Side-chain swaps in a minibinder against a Kribbella peptidase inhibitor family I36 protein

The target, a peptidase inhibitor family I36 protein from Kribbella: MQLIRTLAVTAAVGSVVAGLGTIPAQAATGYARCPANRFCVFTGTNGSGVMAYFNDANDPNLGDTSGPRGMNNNIESIWNRRGDEWGLYNDANYKGGLTLILAGAKGNIEARYRNLATSVQDLRA

The starting minibinder, 72 residues long: QEPDFEVYIKADKDNPDESPDLLEFDTDLDLEILRKLAEIVKEYAKKNGKPKFLTVYVRFKNGKIIPFHALL

Co-folded model of the target and the binder:
């Protein structure tokens, strides 16, 4: 299972850098790359492009060096396989809410709000 | 505490690729407001079916109206 550790990206995902890892495209493409119980974000529509995902760690600034590379102002679709809601925000530090993502939601960000998210947060109520 | 805003939900069959014109973003939409919106949207979905996409209008007490989107 030479690609499972890269695909699992769980060790790297605490920092959400896993979206930049080499996910075996031949084994899974599009949304199917999104692991169970994760909130996944994609740089293209319909689950295309580069994927990153989150578990319990929010990202107050997708553009800093500790966040997933290439996600800042670059999210176009999502699949929330978590059981709680997530928010995408235009500004860092969870300001300027763009989109509310209910548990289980899968789909494209509204066209005018694509490629704007700078922070992402688990809304655990 | 009394709510600082009212919510109007428009159930929308539109594909997010064909969404209507939207106003600019407002930094007042923060964590506390999104938590409240999440509860409202979840209650809406329980009663009205679960659309893939909702446009939610948030009217603040000062009269400002901010469109907002939820994926379900």

The site centered on the target strand from Leu98 to Leu102. The binder's third strand paired with it through the backbones of His69 and Leu71, while the binder's first helix lay across target Glu85, Leu100, Leu102 and Leu123. A binder loop reached the target stretch from Glu110 to Arg114. All structures and binding outcomes here were computed, and none was measured. Each round changed the parent, meaning the best design up to that point.

Round 1 made the swap L71I, which ranked better. This strand residue kept its backbone hydrogen bonds with target Leu100 and Leu102, but its side chain moved from target Ile78 and Gly107 to Thr99, Ile101 and Ile109. Beta-branched isoleucine suits strands and probably fitted this largely nonpolar patch better. The design became the parent.

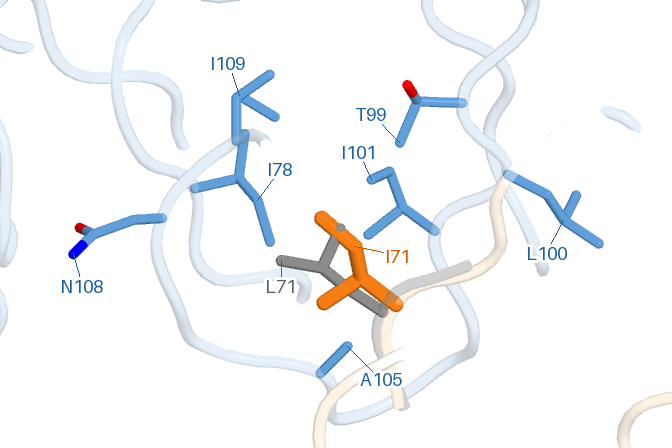
L71I near target Thr99, Ile101 and Ile109, with the old side chain gray, the new one orange and target residues blue. Throughout, dashed lines are the polar contacts of just the one model drawn; the text goes by what most predictions agree on, which may be fewer bonds.

In round 2, D21F/L31F came out behind in the prediction. Binder loop position 21 traded a hydrogen bond to target Tyr113 for a backbone bond to Arg112. On the helix, Phe31 added target Gln121 to its Leu123 contact, but binder Arg35 lost its hydrogen bond to the Leu123 backbone. Either swap could have been responsible.

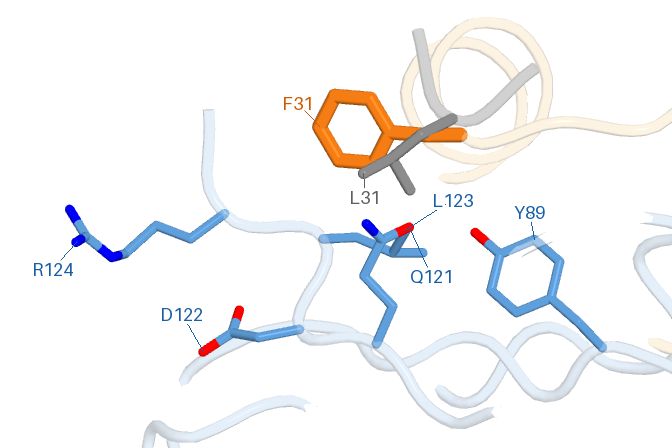
L31F near target Gln121 and Leu123, with the old binder overlaid on the new pose.

Round 3, L31Y/V41I, ranked worse. Tyr31 gained contact with target Gln121 and a hydrogen bond to the Arg124 backbone, while Ile41, farther along the helix, touched target Leu102 as valine had. These local contacts did not explain the decline.

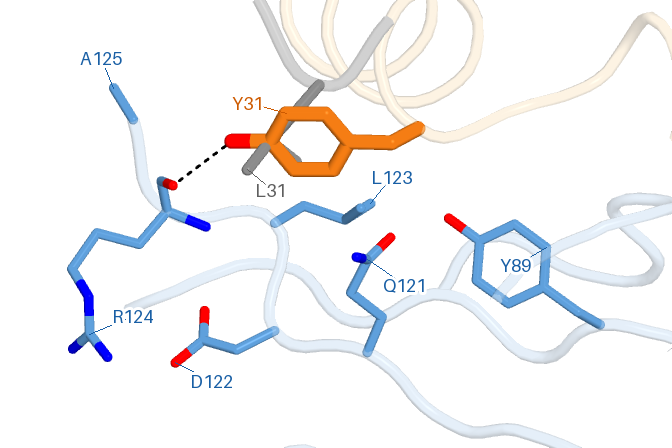
L31Y beside target Gln121, Leu123 and Arg124.

With H69L in round 4, predicted binding was weaker. Leucine still lay against target Glu110 and Tyr113 and added Thr99, but the backbone hydrogen bond to target Leu98 disappeared, suggesting looser strand pairing.

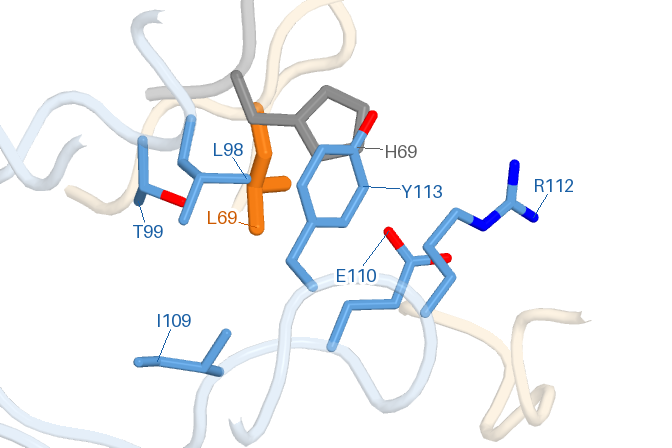
H69L among target Leu98, Thr99, Glu110 and Tyr113.

Round 5 tried L31Y alone and was computed to be unfavorable. The ring reached target Gln121 as well as Leu123, while binder Arg35 lost its bond to the Leu123 backbone. Together with rounds 2 and 3, this suggested that aromatic bulk suited position 31 poorly.

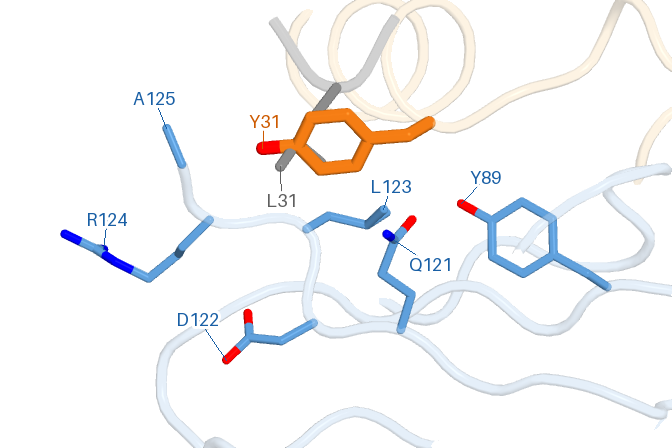
L31Y with target Tyr89, Gln121 and Leu123.

In round 6, L31Q/L72E ranked far worse. Gln31 left target Leu123 for Tyr94 and a hydrogen bond to Gln121. At the binder's C-terminus, Glu72 gave up target Leu102 and only grazed Lys106, and the binder shifted on the target. Losing nonpolar contact at both places was a plausible cause.

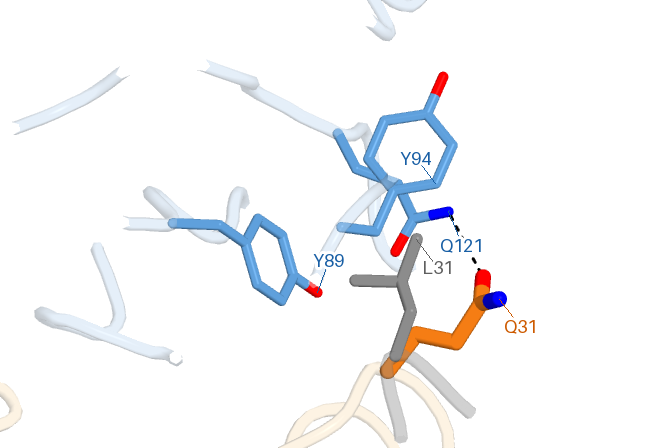
L31Q near target Tyr94 and Gln121, with the old binder overlaid on the new pose.

Predicted affinity was lower with L72Y in round 7. Tyrosine rested on target Leu102 just as leucine had, so the contacts offered no clear reason.

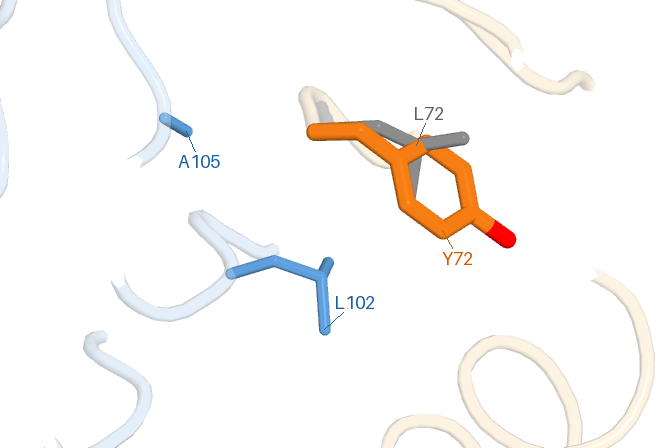
L72Y beside target Leu102 and Ala105.

Round 8, R35T, came out far behind in the prediction. From the binder helix, Arg35 had lain against target Leu123 and hydrogen bonded to its backbone. Threonine scarcely reached Leu123 or Ala125, and was probably too short to hold the target's C-terminal tail.

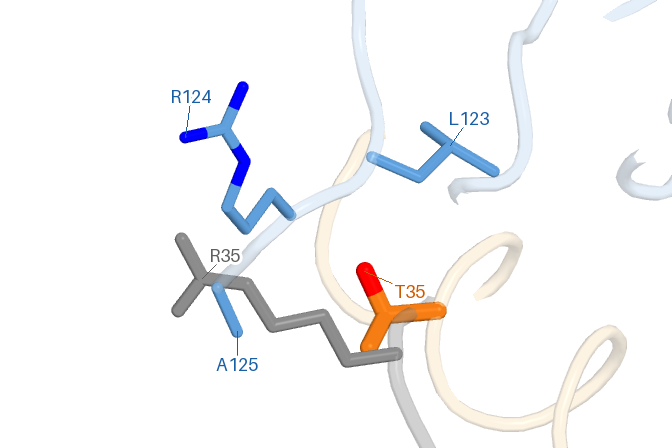
R35T facing target Leu123, Arg124 and Ala125.

In round 9, H69Q/L72H was computed to be strongly unfavorable. Gln69 preserved the strand pairing and added a hydrogen bond to the backbone of target Glu110, while His72 stayed on target Leu102. The more polar histidine may have been a poor partner for that leucine, but neither swap was tested alone.

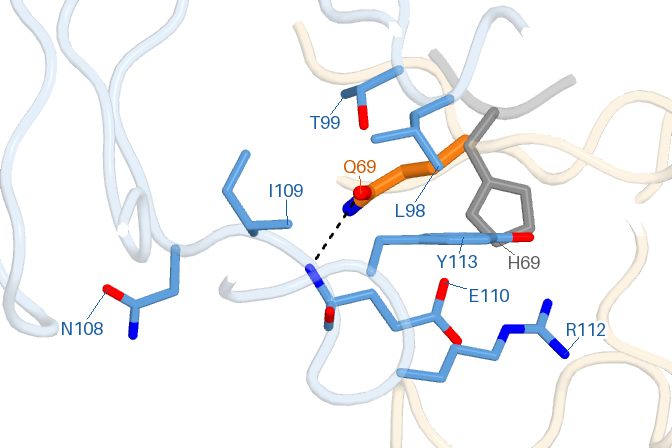
H69Q among target Thr99, Glu110 and Tyr113.

Round 10 made the swap K42R, and predicted binding was much weaker. This helix position kept its salt bridge with target Glu85 but no longer packed against Glu85 or Leu102. Charge alone seemed insufficient, and lysine's flexible carbon chain probably fitted where arginine's broad tip did not.

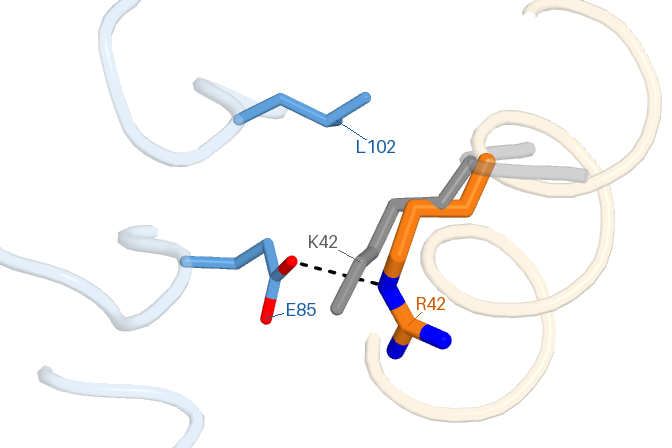
K42R beside target Glu85 and Leu102.

H69N ranked worse in round 11. Asparagine retained contact with target Glu110 and Tyr113 but, like leucine in round 4, lost the backbone bond to target Leu98. Histidine may have helped to seat the strand.

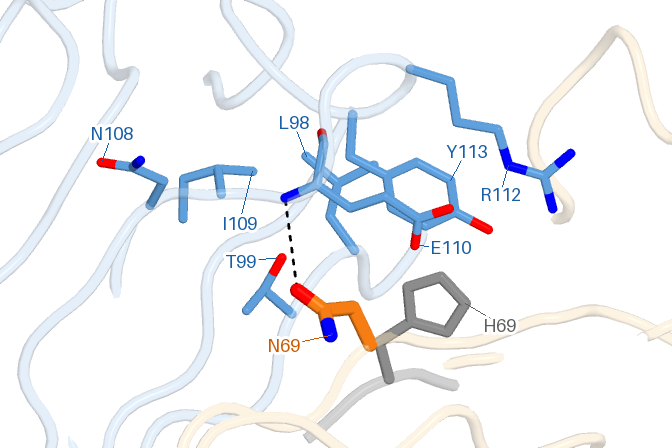
H69N near target Leu98, Glu110 and Tyr113.

Round 12, F25Q/K42H, gave much lower predicted affinity. Binder loop residue Phe25 had only skimmed target Gly96 and Gly97, and glutamine made no lasting contact. His42 lost the salt bridge to target Glu85 and most of the contact with Leu102. Given round 10, that loss looked the likelier cause, though the pairing left it unproven.

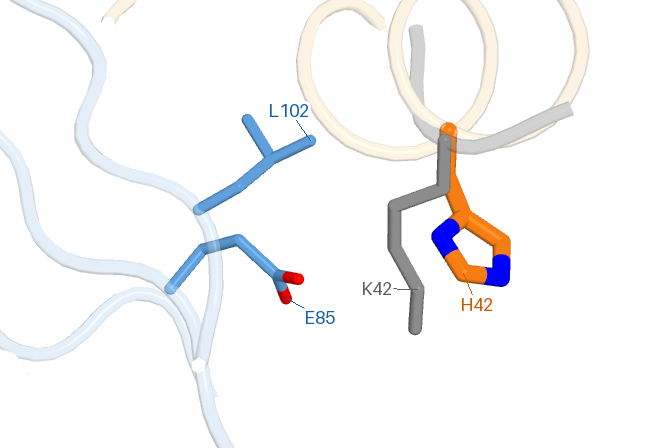
K42H with target Glu85 and Leu102.

In round 13, D21A/L22R came out behind in the prediction. Both original loop residues had hydrogen bonded to target Tyr113, Leu22 through its backbone while also packing against the tyrosine. Neither replacement stayed in contact with the target, which suggested a loosened loop.

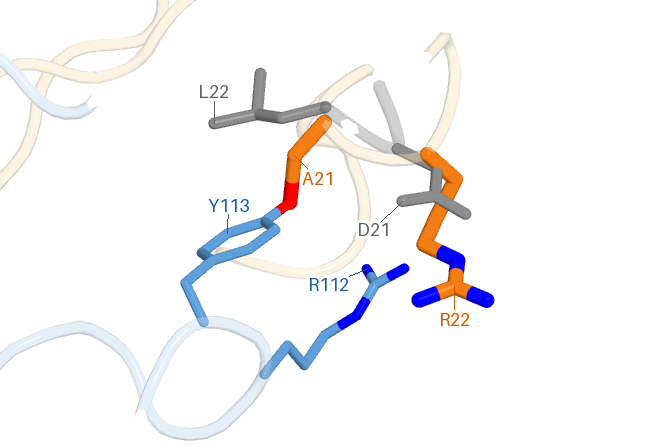
D21A/L22R near target Arg112 and Tyr113, with the old binder overlaid on the new pose.

L23N/R35N ranked far worse in round 14. Asn35 kept arginine's contacts with target Leu123, whereas loop residue Asn23 lost leucine's packing against target Tyr113 and Leu116. Binder Lys42 also came near the like-charged target Arg124. The lost nonpolar contact may have mattered, but the two swaps could not be separated.

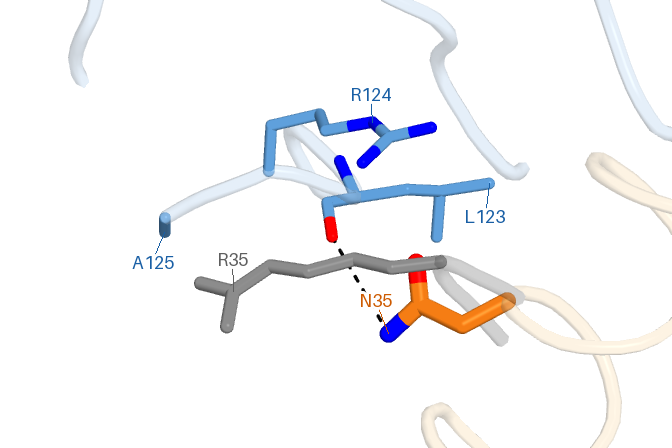
R35N facing target Leu123, Arg124 and Ala125.

Round 15, L72M, was computed to be unfavorable. Methionine still touched target Leu102, leaving no obvious local explanation, although neighboring binder Ile71 lost contact with target Ile101.

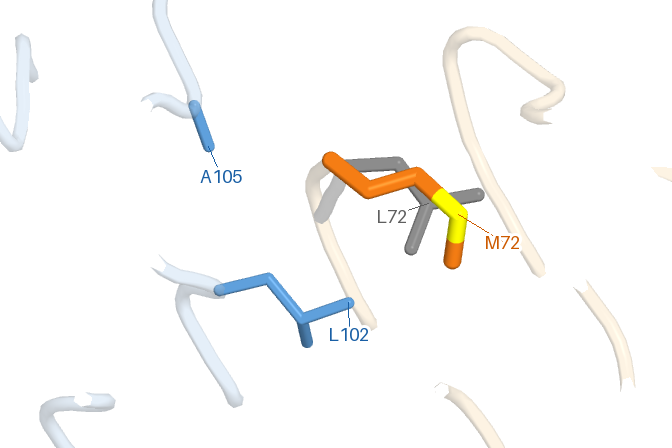
L72M beside target Leu102 and Ala105.

With L22M in round 16, predicted binding was weaker. Methionine kept neither leucine's packing against target Tyr113 nor its backbone hydrogen bond to that residue. Being nonpolar was apparently not enough at this loop position.

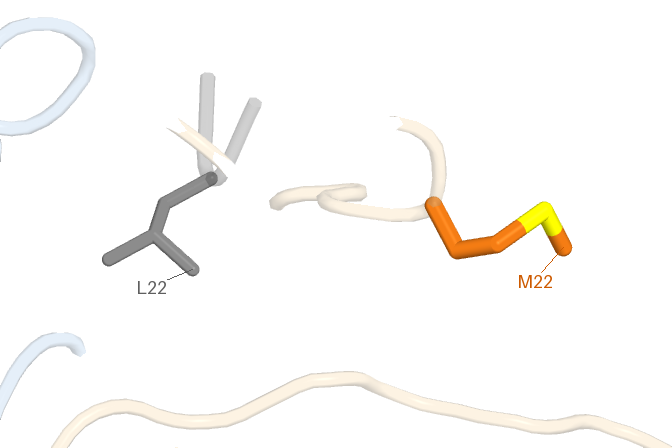
L22M with the old binder overlaid on the new pose and no target residue close enough to draw.

In round 17, V41A came out far behind in the prediction. Alanine hardly reached target Leu102, which valine had packed against, and binder Ala38, a helical turn away, lost contact with target Leu100. The smaller side chain probably left a gap between helix and target strand.

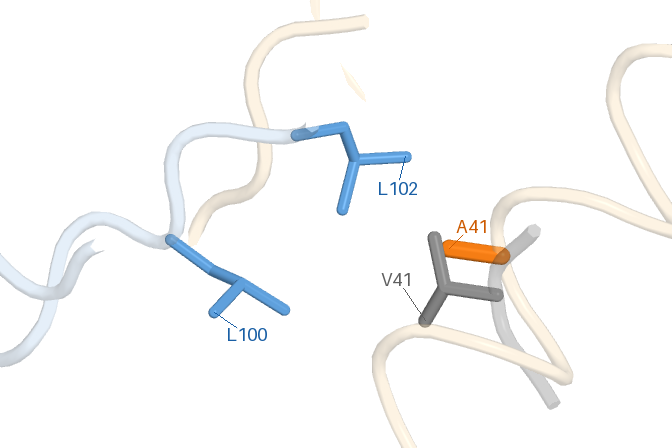
V41A facing target Leu100 and Leu102.

Round 18, L22V/T27D, ranked worse. Val22 only brushed target Arg112 and Tyr113. Binder loop residue Thr27 had hydrogen bonded to the backbone of target Gly96 and touched Leu98; aspartate lost those contacts and sat near target Asp91, where repulsion was likely. Both swaps may have contributed.

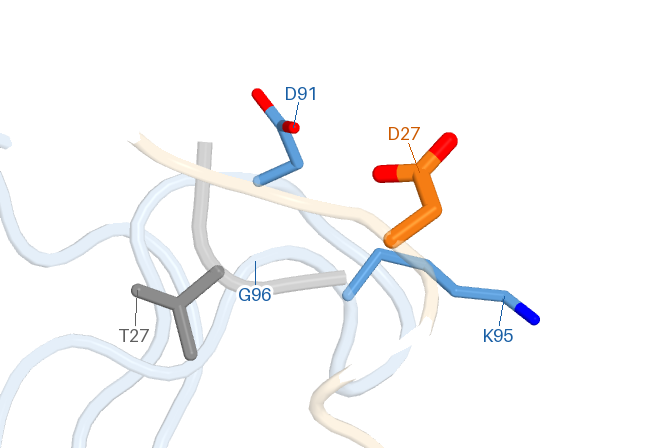
T27D near target Asp91, Lys95 and Gly96, with the old binder overlaid on the new pose.

In round 19, L31K/P67K ranked better. Lys31 kept contact with target Leu123, added Gln121, and hydrogen bonded to the backbones of Asp122 and Arg124. Lysine can pack with its carbon chain while its amine reaches backbone carbonyls. Binder Arg35 also gained target Ala125. Strand position 67 had no stable target contact before or after, so the contacts pointed toward Lys31, but an indirect effect of replacing proline remained possible. Both swaps were kept.

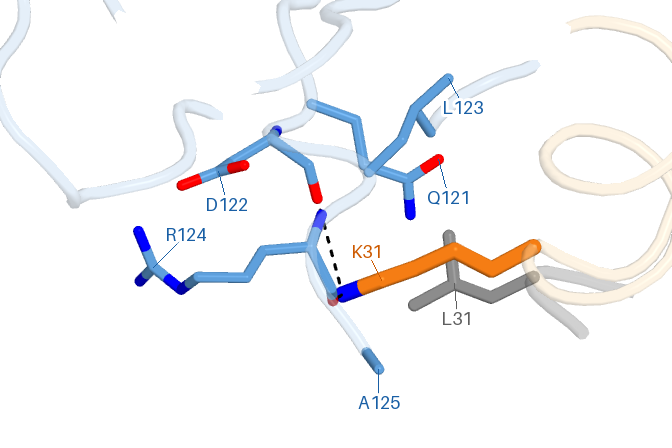
L31K beside target Gln121, Asp122, Leu123 and Arg124.

The best design carried L31K/P67K/L71I. It ranked far better than the start, and its interface was predicted with confidence.

Its sequence: QEPDFEVYIKADKDNPDESPDLLEFDTDLDKEILRKLAEIVKEYAKKNGKPKFLTVYVRFKNGKIIKFHAIL

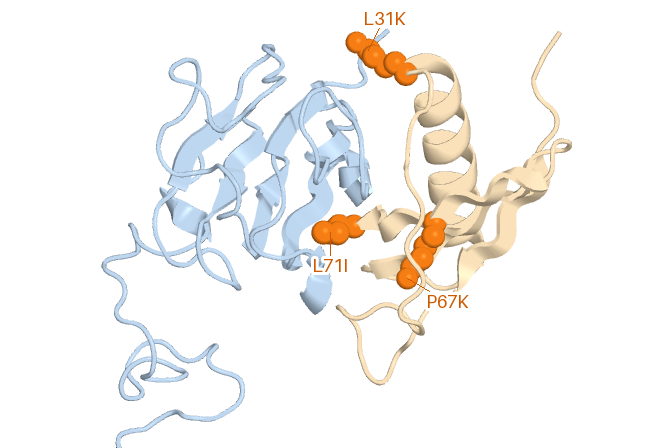
The final complex, with the target pale blue, the binder pale orange and the side chains changed by L31K/P67K/L71I as orange spheres.

The predictions favored a binder strand paired with target Leu98 to Leu102, with histidine at binder position 69, isoleucine at 71 and leucine at 72. On the helix they favored valine at 41 against target Leu102, lysine at 42 reaching both Leu102 and Glu85, and a long arginine at 35 against the target's tail. Lysine at 31, tested only alongside Lys67, offered that tail both packing and hydrogen bonds. In the binder loop, they favored keeping Leu22 and, on evidence from paired swaps only, Asp21, Leu23 and Thr27.

The changes to avoid, by the same predictions, were aromatic rings at binder position 31, shorter side chains at 35 or 41, and probably an acid near target Asp91. Even conservative swaps such as K42R, L22M and L72M lowered predicted affinity, so this site appeared to want particular side-chain shapes as well as matching charge and polarity.